Q: The target is a VOC domain-containing protein from Bacteroidota, with this sequence: MRKIEHIGIAVKNLETSNQLFEKLLGTPAYKMEEVASEGVKTSFFMNGPNKIELLEATNPDSPIAKFLEKKGEGIHHIAFDVEDIVSEIARLKEEGFTVLNETPKKGADNKLVAFLHPKGTNGVLVELCQEIRE

The starting design is an 82-residue minibinder: SGYWAQLMIFTLLWVFGDDNEEFRDFIREMKELASKADELDEAEIEEIKERMFDFIKEFQPNMSDESGDEAAEALFDYLRNQ

This is the structural model for those sequences.
Amino acid sequence: MRKIEHIGIAVKNLETSNQLFEKLLGTPAYKMEEVASEGVKTSFFMNGPNKIELLEATNPDSPIAKFLEKKGEGIHHIAFDVEDIVSEIARLKEEGFTVLNETPKKGADNKLVAFLHPKGTNGVLVELCQEIRE
Amino acid sequence: SGYWAQLMIFTLLWVFGDDNEEFRDFIREMKELASKADELDEAEIEEIKERMFDFIKEFQPNMSDESGDEAAEALFDYLRNQ
């Protein structure tokens, strides 16, 4: 693993939390994105080489809404930038982690992604992401 | 996008996997079927994925069919490798 790429934080109200995180980080969100088909709206903040992503549910059936009901507001996932996601998956399986998708899938922003089950990582949903270089 | 579908289905697994009896029982059944995927033909595998799609759609009725297909594919791949 090379660095933290981003931290995703589930929030109840994006408008309120955008103002809070602007004060906290000293900069406004640089992008907002809604993925209605997945029931999520996201605000993106830069913090040095890392991103902070605030996640709001857009309807009560959203998995983010269910997360908020059971766990409250807070860290939803941590994404790590990796140089070689195939090698990292193999290494992490050897170390005994539960990899949710053993074949990396194409994700957002021209990246390959995989996830680890939170039970094996102290209740943290871990994402691995690799930039696809052309 | 395939990313959000994956993130969302794994969120549901995390939230409901131990705390929702219907969800847990369905996952247990699907894991047993998917773990035998090497013994199944393509039509049998598609039937299992269709059952997963229908179940996910019950929990996320506003999900598009494309997102549901991606979520079912991700869930099947996960459970077959358990």
């Amino acid at each position: 693993m090379r660095k933290i790429e981003h931290i995703g934080i589930a929030v109840k109200n994006l408008e309120t939390s955008n103002q809070l995180f602007e004060k906290l980080l000293g900069t406004p969100a640089y992008k907002m994105e809604e993925v209605a088909s997945e029931g999520v709206k996201t605000s993106f903040f830069m913090n040095g080489p890392n991103k902070i992503e605030l996640l709001e549910a857009t309807n009560p059936d959203s998995p983010i809404a269910k997360f908020l009901e059971k766990k409250g507001e807070g860290i939803h996932h941590i994404a790590f930038d990796v140089e070689d996601i195939v090698s990292e998956i193999a290494r992490l399986k050897e170390e005994g982690f539960t990899v949710l998708n053993e074949t990396p899938k194409k994700g957002a922003d021209n990246k390959l992604v995989a996830f680890l089950h939170p039970k094996g990582t102290n209740g943290v949903l871990v994402e691995l992401c690799q930039e696809i270089r052309e | 996008s395939g990313y959000w579908a994956q993130l969302m289905i794994f969120t549901l697994l995390w939230v409901f996997g131990d705390d929702n009896e219907e969800f847990r029982d369905f996952i247990r059944e699907m894991k047993e079927l998917a773990s035998k995927a090497d013994e199944l033909d393509e039509a049998e595998i598609e039937e299992i994925k269709e059952r997963m799609f229908d179940f996910i759609k019950e929990f996320q009725p506003n999900m598009s069919d494309e997102s549901g297909d991606e979520a079912a594919e991700a869930l099947f791949d996960y459970l077959r490798n358990q």

Where does it sit on the target?

A: Its first helix lies across strands bearing the target's H76, H77 and F115, beside a helix carrying P63, K66 and F67. The target's E38, L100, N101 and K105 also line the site. All structures here are predictions, and effects on binding are inferred from their computed interfaces rather than measured.

Q: Taking the best design so far as each mutant's parent, what does G2A/Q6V do?

A: It scores above the start and becomes the parent. In the first helix, V6 gives up glutamine's hydrogen bond to the target's N101, keeps K105 and gains F115, while A2 just grazes the target's K106. Nonpolar contact with the aromatic ring may help, as may alanine's greater helix propensity.

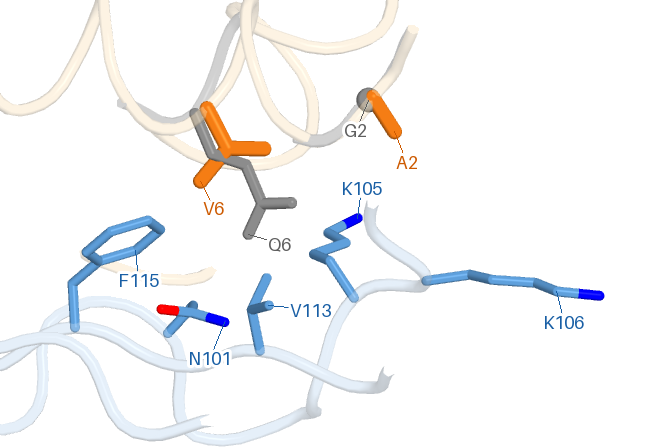
Q6V and G2A are shown near the target's N101, K105, K106 and F115, with old side chains gray, new ones orange and target residues blue. Each close-up shows one of several predicted models, with close polar atoms joined by dashes; the text counts only contacts that most of the models share.

Q: What about A5K/F10W?

A: The modelled interface deteriorates sharply, and the binder cannot be placed reliably. In the parent, F10 rests against the target's L100, N101 and F115, while A5 hardly reaches E38. Tryptophan may be too bulky there, but either substitution could be responsible.

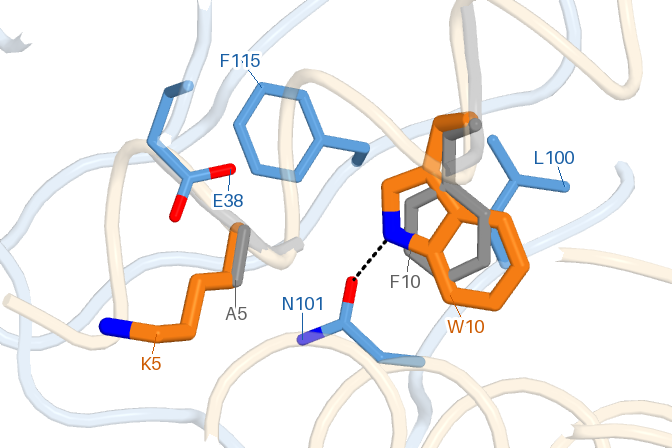
F10W and A5K are shown with the target's E38, L100, N101 and F115.

Q: And A5K/V6I?

A: This mutant scores far below the parent, again without a dependable bound arrangement. Isoleucine only modestly enlarges the valine beside the target's K105 and F115. Suspicion falls on the recurring A5K, although it is never tested alone.

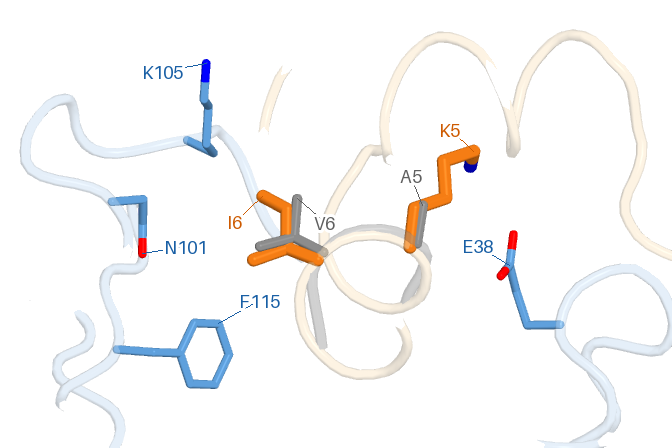
V6I and A5K appear beside the target's E38, K105 and F115.

Q: How does W4F/W14A fare?

A: It is predicted to diminish binding greatly. F4 retains the target's V35, E38 and V40 but loses L55. Further along the helix, W14 spans the target's F67, K71, H76, P118, G123 and L125, whereas alanine reaches only P118. The large rings probably cover surface that smaller side chains leave exposed.

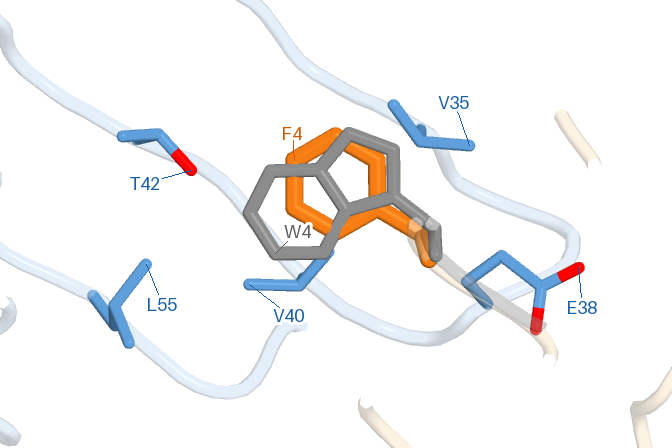
W4F is shown among the target's V35, E38, V40 and L55.

Q: What happens with Q60W/D77E?

A: The modelled interface improves, and both substitutions carry forward. In a binder loop, W60 keeps glutamine's contact with the target's P63 and adds E38, while the binder's N62 gains a hydrogen bond to the target's D61. In the fourth helix, E77 loses aspartate's faint contact with the target's K105. The broad tryptophan ring seems the likelier contributor, though its effect is not isolated.

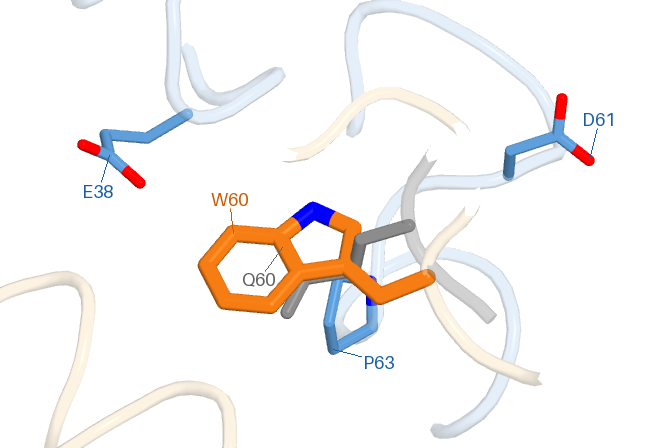
Q60W appears with the target's E38, D61 and P63.

Q: What does V15A/S67D do?

A: It is expected to reduce affinity substantially. V15 lies against the target's K66, F67 and K70, and alanine keeps only K70. In the fourth helix, S67 hydrogen-bonds to the target's E38, whereas aspartate brings a negative charge close to that acid. Lost packing and repulsion could both contribute.

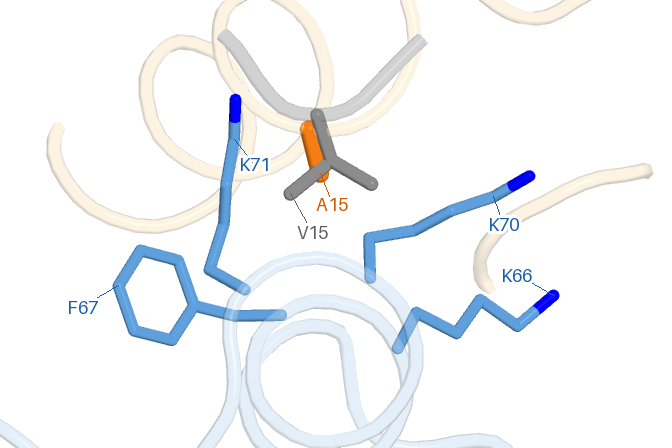
V15A is drawn beside the target's K66, F67 and K70.

Q: And V6Q/W60Q?

A: Restoring both glutamines scores below the parent. Q6 recovers its hydrogen bond to the target's N101 but loses F115, and Q60 loses the target's E38. Across these two positions, nonpolar contact appears to be worth more than the recovered bond.

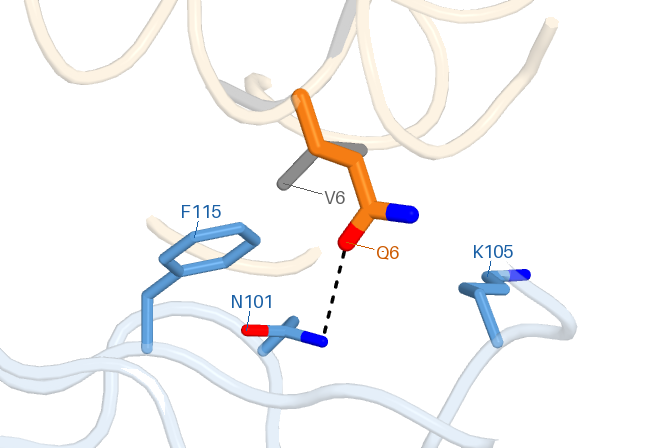
V6Q is shown with the target's N101, K105 and F115.

Q: How about V6M/V15I?

A: This pair is predicted to boost binding, making it the new parent. Flexible M6 reaches the target's N101 while retaining K105 and F115. I15 keeps the target's K66 and F67 and exchanges K70 for K71. Lysine stems offer nonpolar surface, so both larger side chains may fit more snugly.

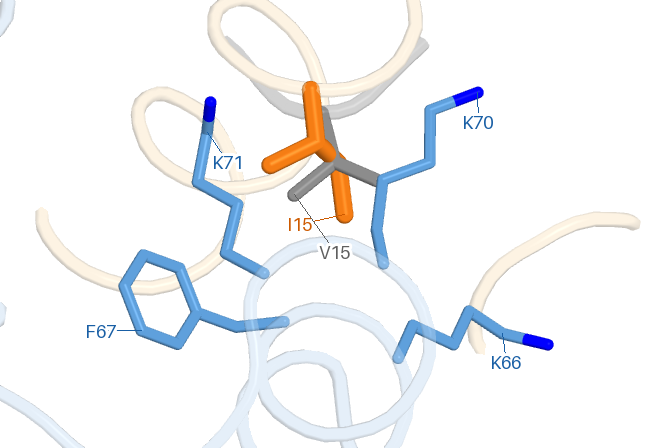
V15I appears among the target's K66, F67, K70 and K71.

Q: What comes of A2F/I15E?

A: It scores far below the parent, and no trustworthy complex emerges. A2 only skims the target's K106, while I15 lies against its K66, F67 and K71. Despite those lysines, glutamate may be a poor neighbor for the aromatic ring, though the added bulk at position 2 could also matter.

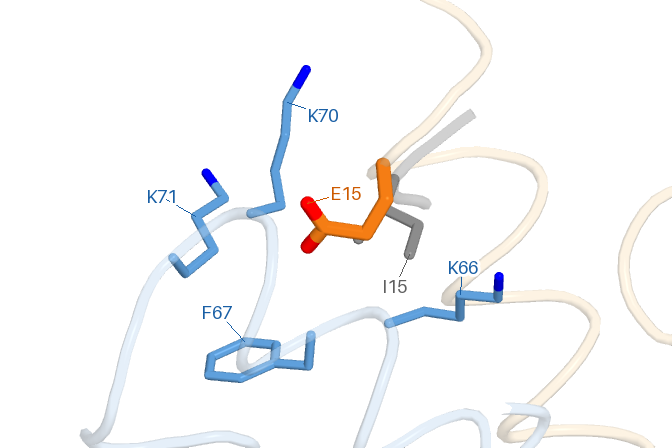
I15E is shown with the target's K66, F67 and K71.

Q: And M8F/F16S?

A: The modelled interface deteriorates markedly. M8 fits among the target's E38, V40, P63 and I64, but phenylalanine keeps only P63, perhaps because a rigid ring cannot follow the same contour. S16 loses phenylalanine's contact with the target's K66, and the salt bridge from the binder's D18 to the target's K119 also disappears.

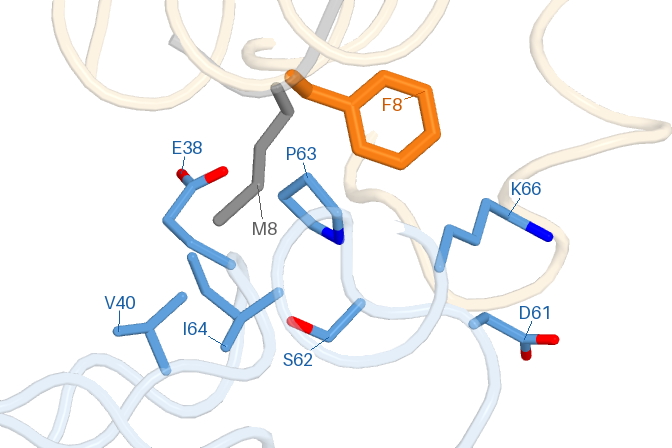
M8F is drawn among the target's E38, V40, P63 and I64.

Q: What is the effect of L12H/S64G?

A: Affinity is expected to fall steeply. H12 meets the target's P63 as leucine does, and loop position 64 still brushes the target's S37. The binder's I15 and N62 lose contact with the target's K71 and N59, respectively, but the contacts do not readily explain so large a drop.

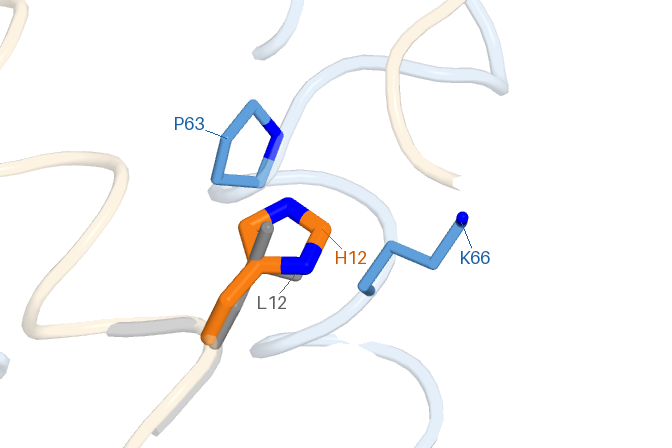
L12H appears beside the target's P63 and K66.

Q: How does L7K/L13F compare?

A: It scores far below the parent. L7 sits against the target's H76, H77 and F115; lysine loses H76 but hydrogen-bonds to H77 and forms a salt bridge with E127. Those bonds may not repay the cost of stripping water from a charge. F13 also leans on the target's H117, which leucine only grazes, so the cause remains uncertain.

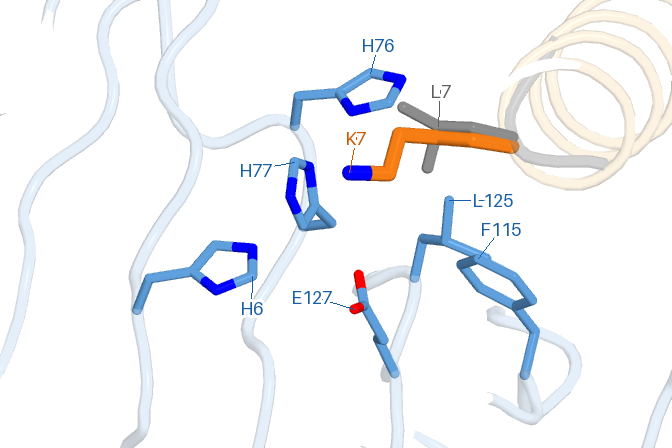
L7K is shown with the target's H76, H77, F115 and E127.

Q: What about M8Y/S64Y?

A: It is predicted to diminish binding strongly. Y8 hydrogen-bonds to the backbone of the target's E38 but loses I64, while Y64 makes fuller contact with the target's S37. Both aromatic replacements for M8 lose I64, suggesting that methionine fits better, although each comes with another substitution.

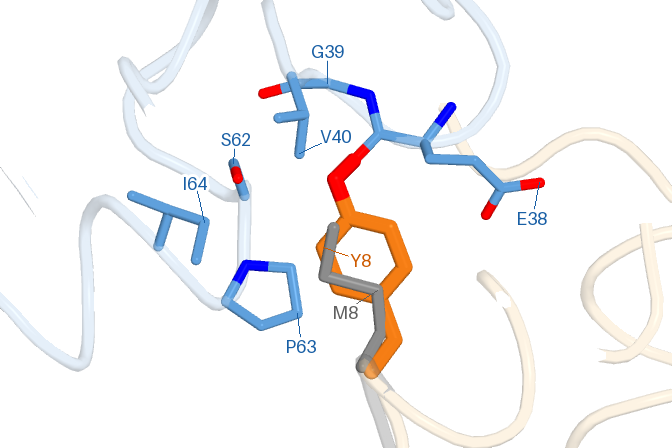
M8Y appears among the target's E38, V40, P63 and I64.

Q: And P61L/S67N?

A: The modelled interface deteriorates severely. Yet L61 keeps proline's contact with the target's D61, and N67 keeps serine's hydrogen bond to the target's E38. The binder's M8 loses E38, but otherwise the contacts explain little. Proline may help hold the binder's loop in shape.

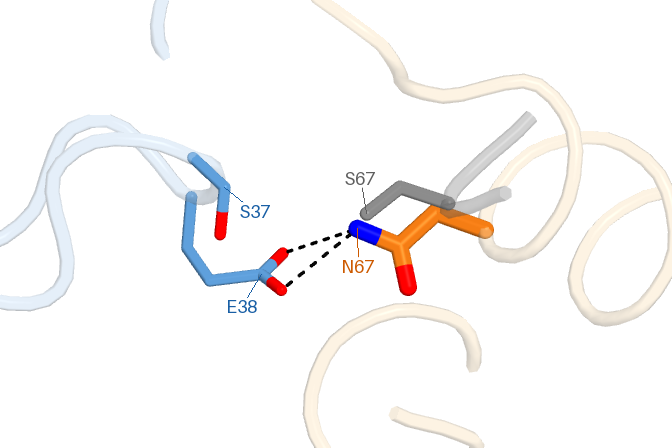
S67N is drawn beside the target's S37 and E38.

Q: What does W60H/S67G do?

A: It scores about level with the parent, which is retained. Histidine's ring meets the target's E38 and P63, as tryptophan's does. G67 gives up the hydrogen bond to E38, suggesting that this bond is dispensable, at least alongside H60.

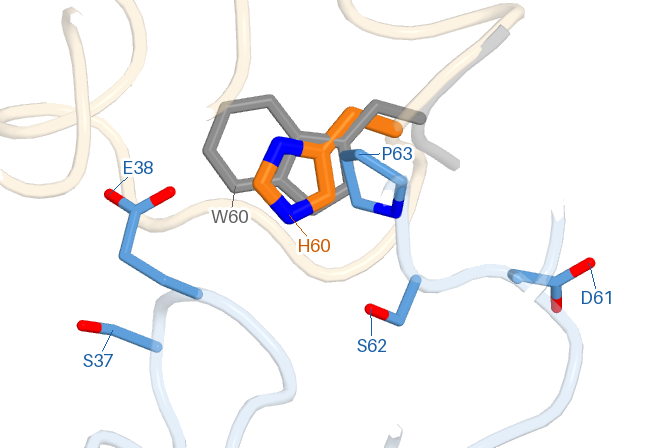
W60H is shown with the target's E38 and P63.

Q: How does F10L/L13P fare?

A: It is expected to reduce affinity greatly, with no convincing placement of the binder. Leucine removes the ring that meets the target's L100, N101 and F115. Proline, lacking a backbone amide hydrogen, may also distort the helix that carries most of the interface.

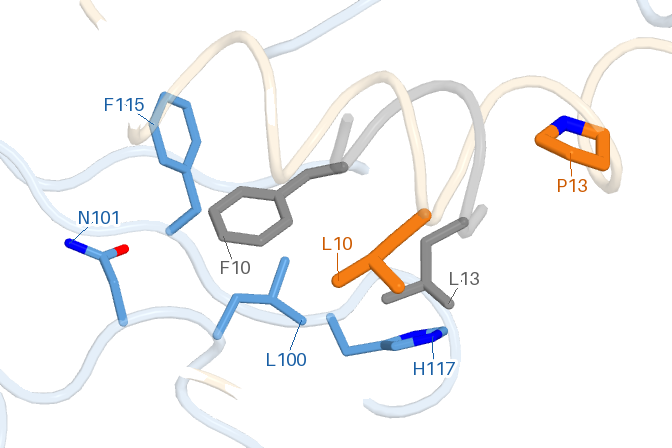
F10L and L13P are laid onto the parent's pose near the target's L100, N101, F115 and H117.

Q: And L13K/F59Y?

A: This mutant scores far below the parent, and its position on the target is unresolved. L13 only brushes the target's L100 and H117, as F59, in the third helix, does the target's D61 and K66. Such faint contacts explain little; these residues may instead support the binder's own fold.

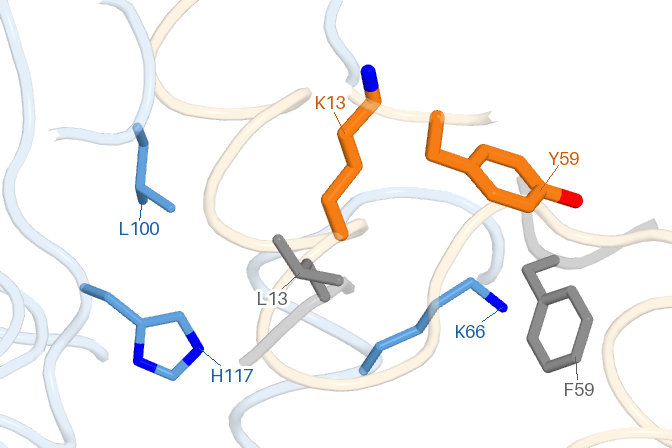
L13K and F59Y appear with the target's K66, L100 and H117.

Q: Which design is best overall?

A: The one carrying G2A/Q6M/V15I/Q60W/D77E, which scores far above the start and has a confidently predicted interface: SAYWAMLMIFTLLWIFGDDNEEFRDFIREMKELASKADELDEAEIEEIKERMFDFIKEFWPNMSDESGDEAAEALFEYLRNQ

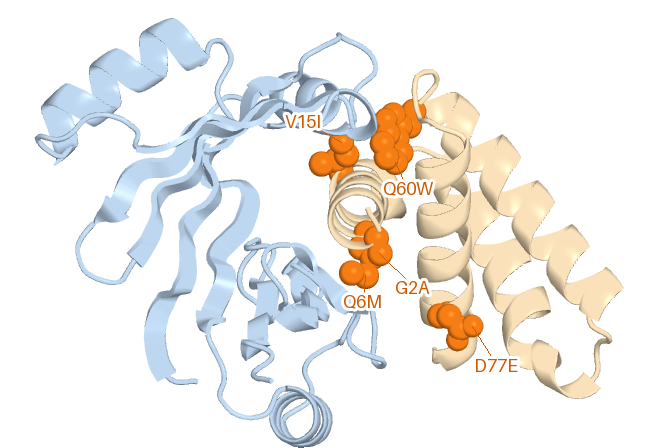
The final complex is shown with the target pale blue, the binder pale orange and side chains that differ from the start as orange spheres.

Q: What does this target want from a binder?

A: The predictions favor a helix with a largely nonpolar face. The binder's Y3, W4, F10 and W14 supply broad rings, L7 lies against the target's histidines, and flexible M8 reaches the target's V40 and I64. Methionine at binder position 6, isoleucine at 15 and a ring at loop position 60 accompany the gains. Polar links supplement this face, joining the binder's Y3, T11 and D18 to the target's E127, H76 and K119, respectively.

Because the substitutions come in pairs, individual warnings are tentative. The predictions disfavor shrinking the helix's aromatic residues, placing rings at position 8, introducing charge at 5, 7 or 15, putting an acid at 67 beside the target's E38, and replacing the binder's L13 or P61. They generally favor preserving close nonpolar fit over trading it for a new hydrogen bond or salt bridge.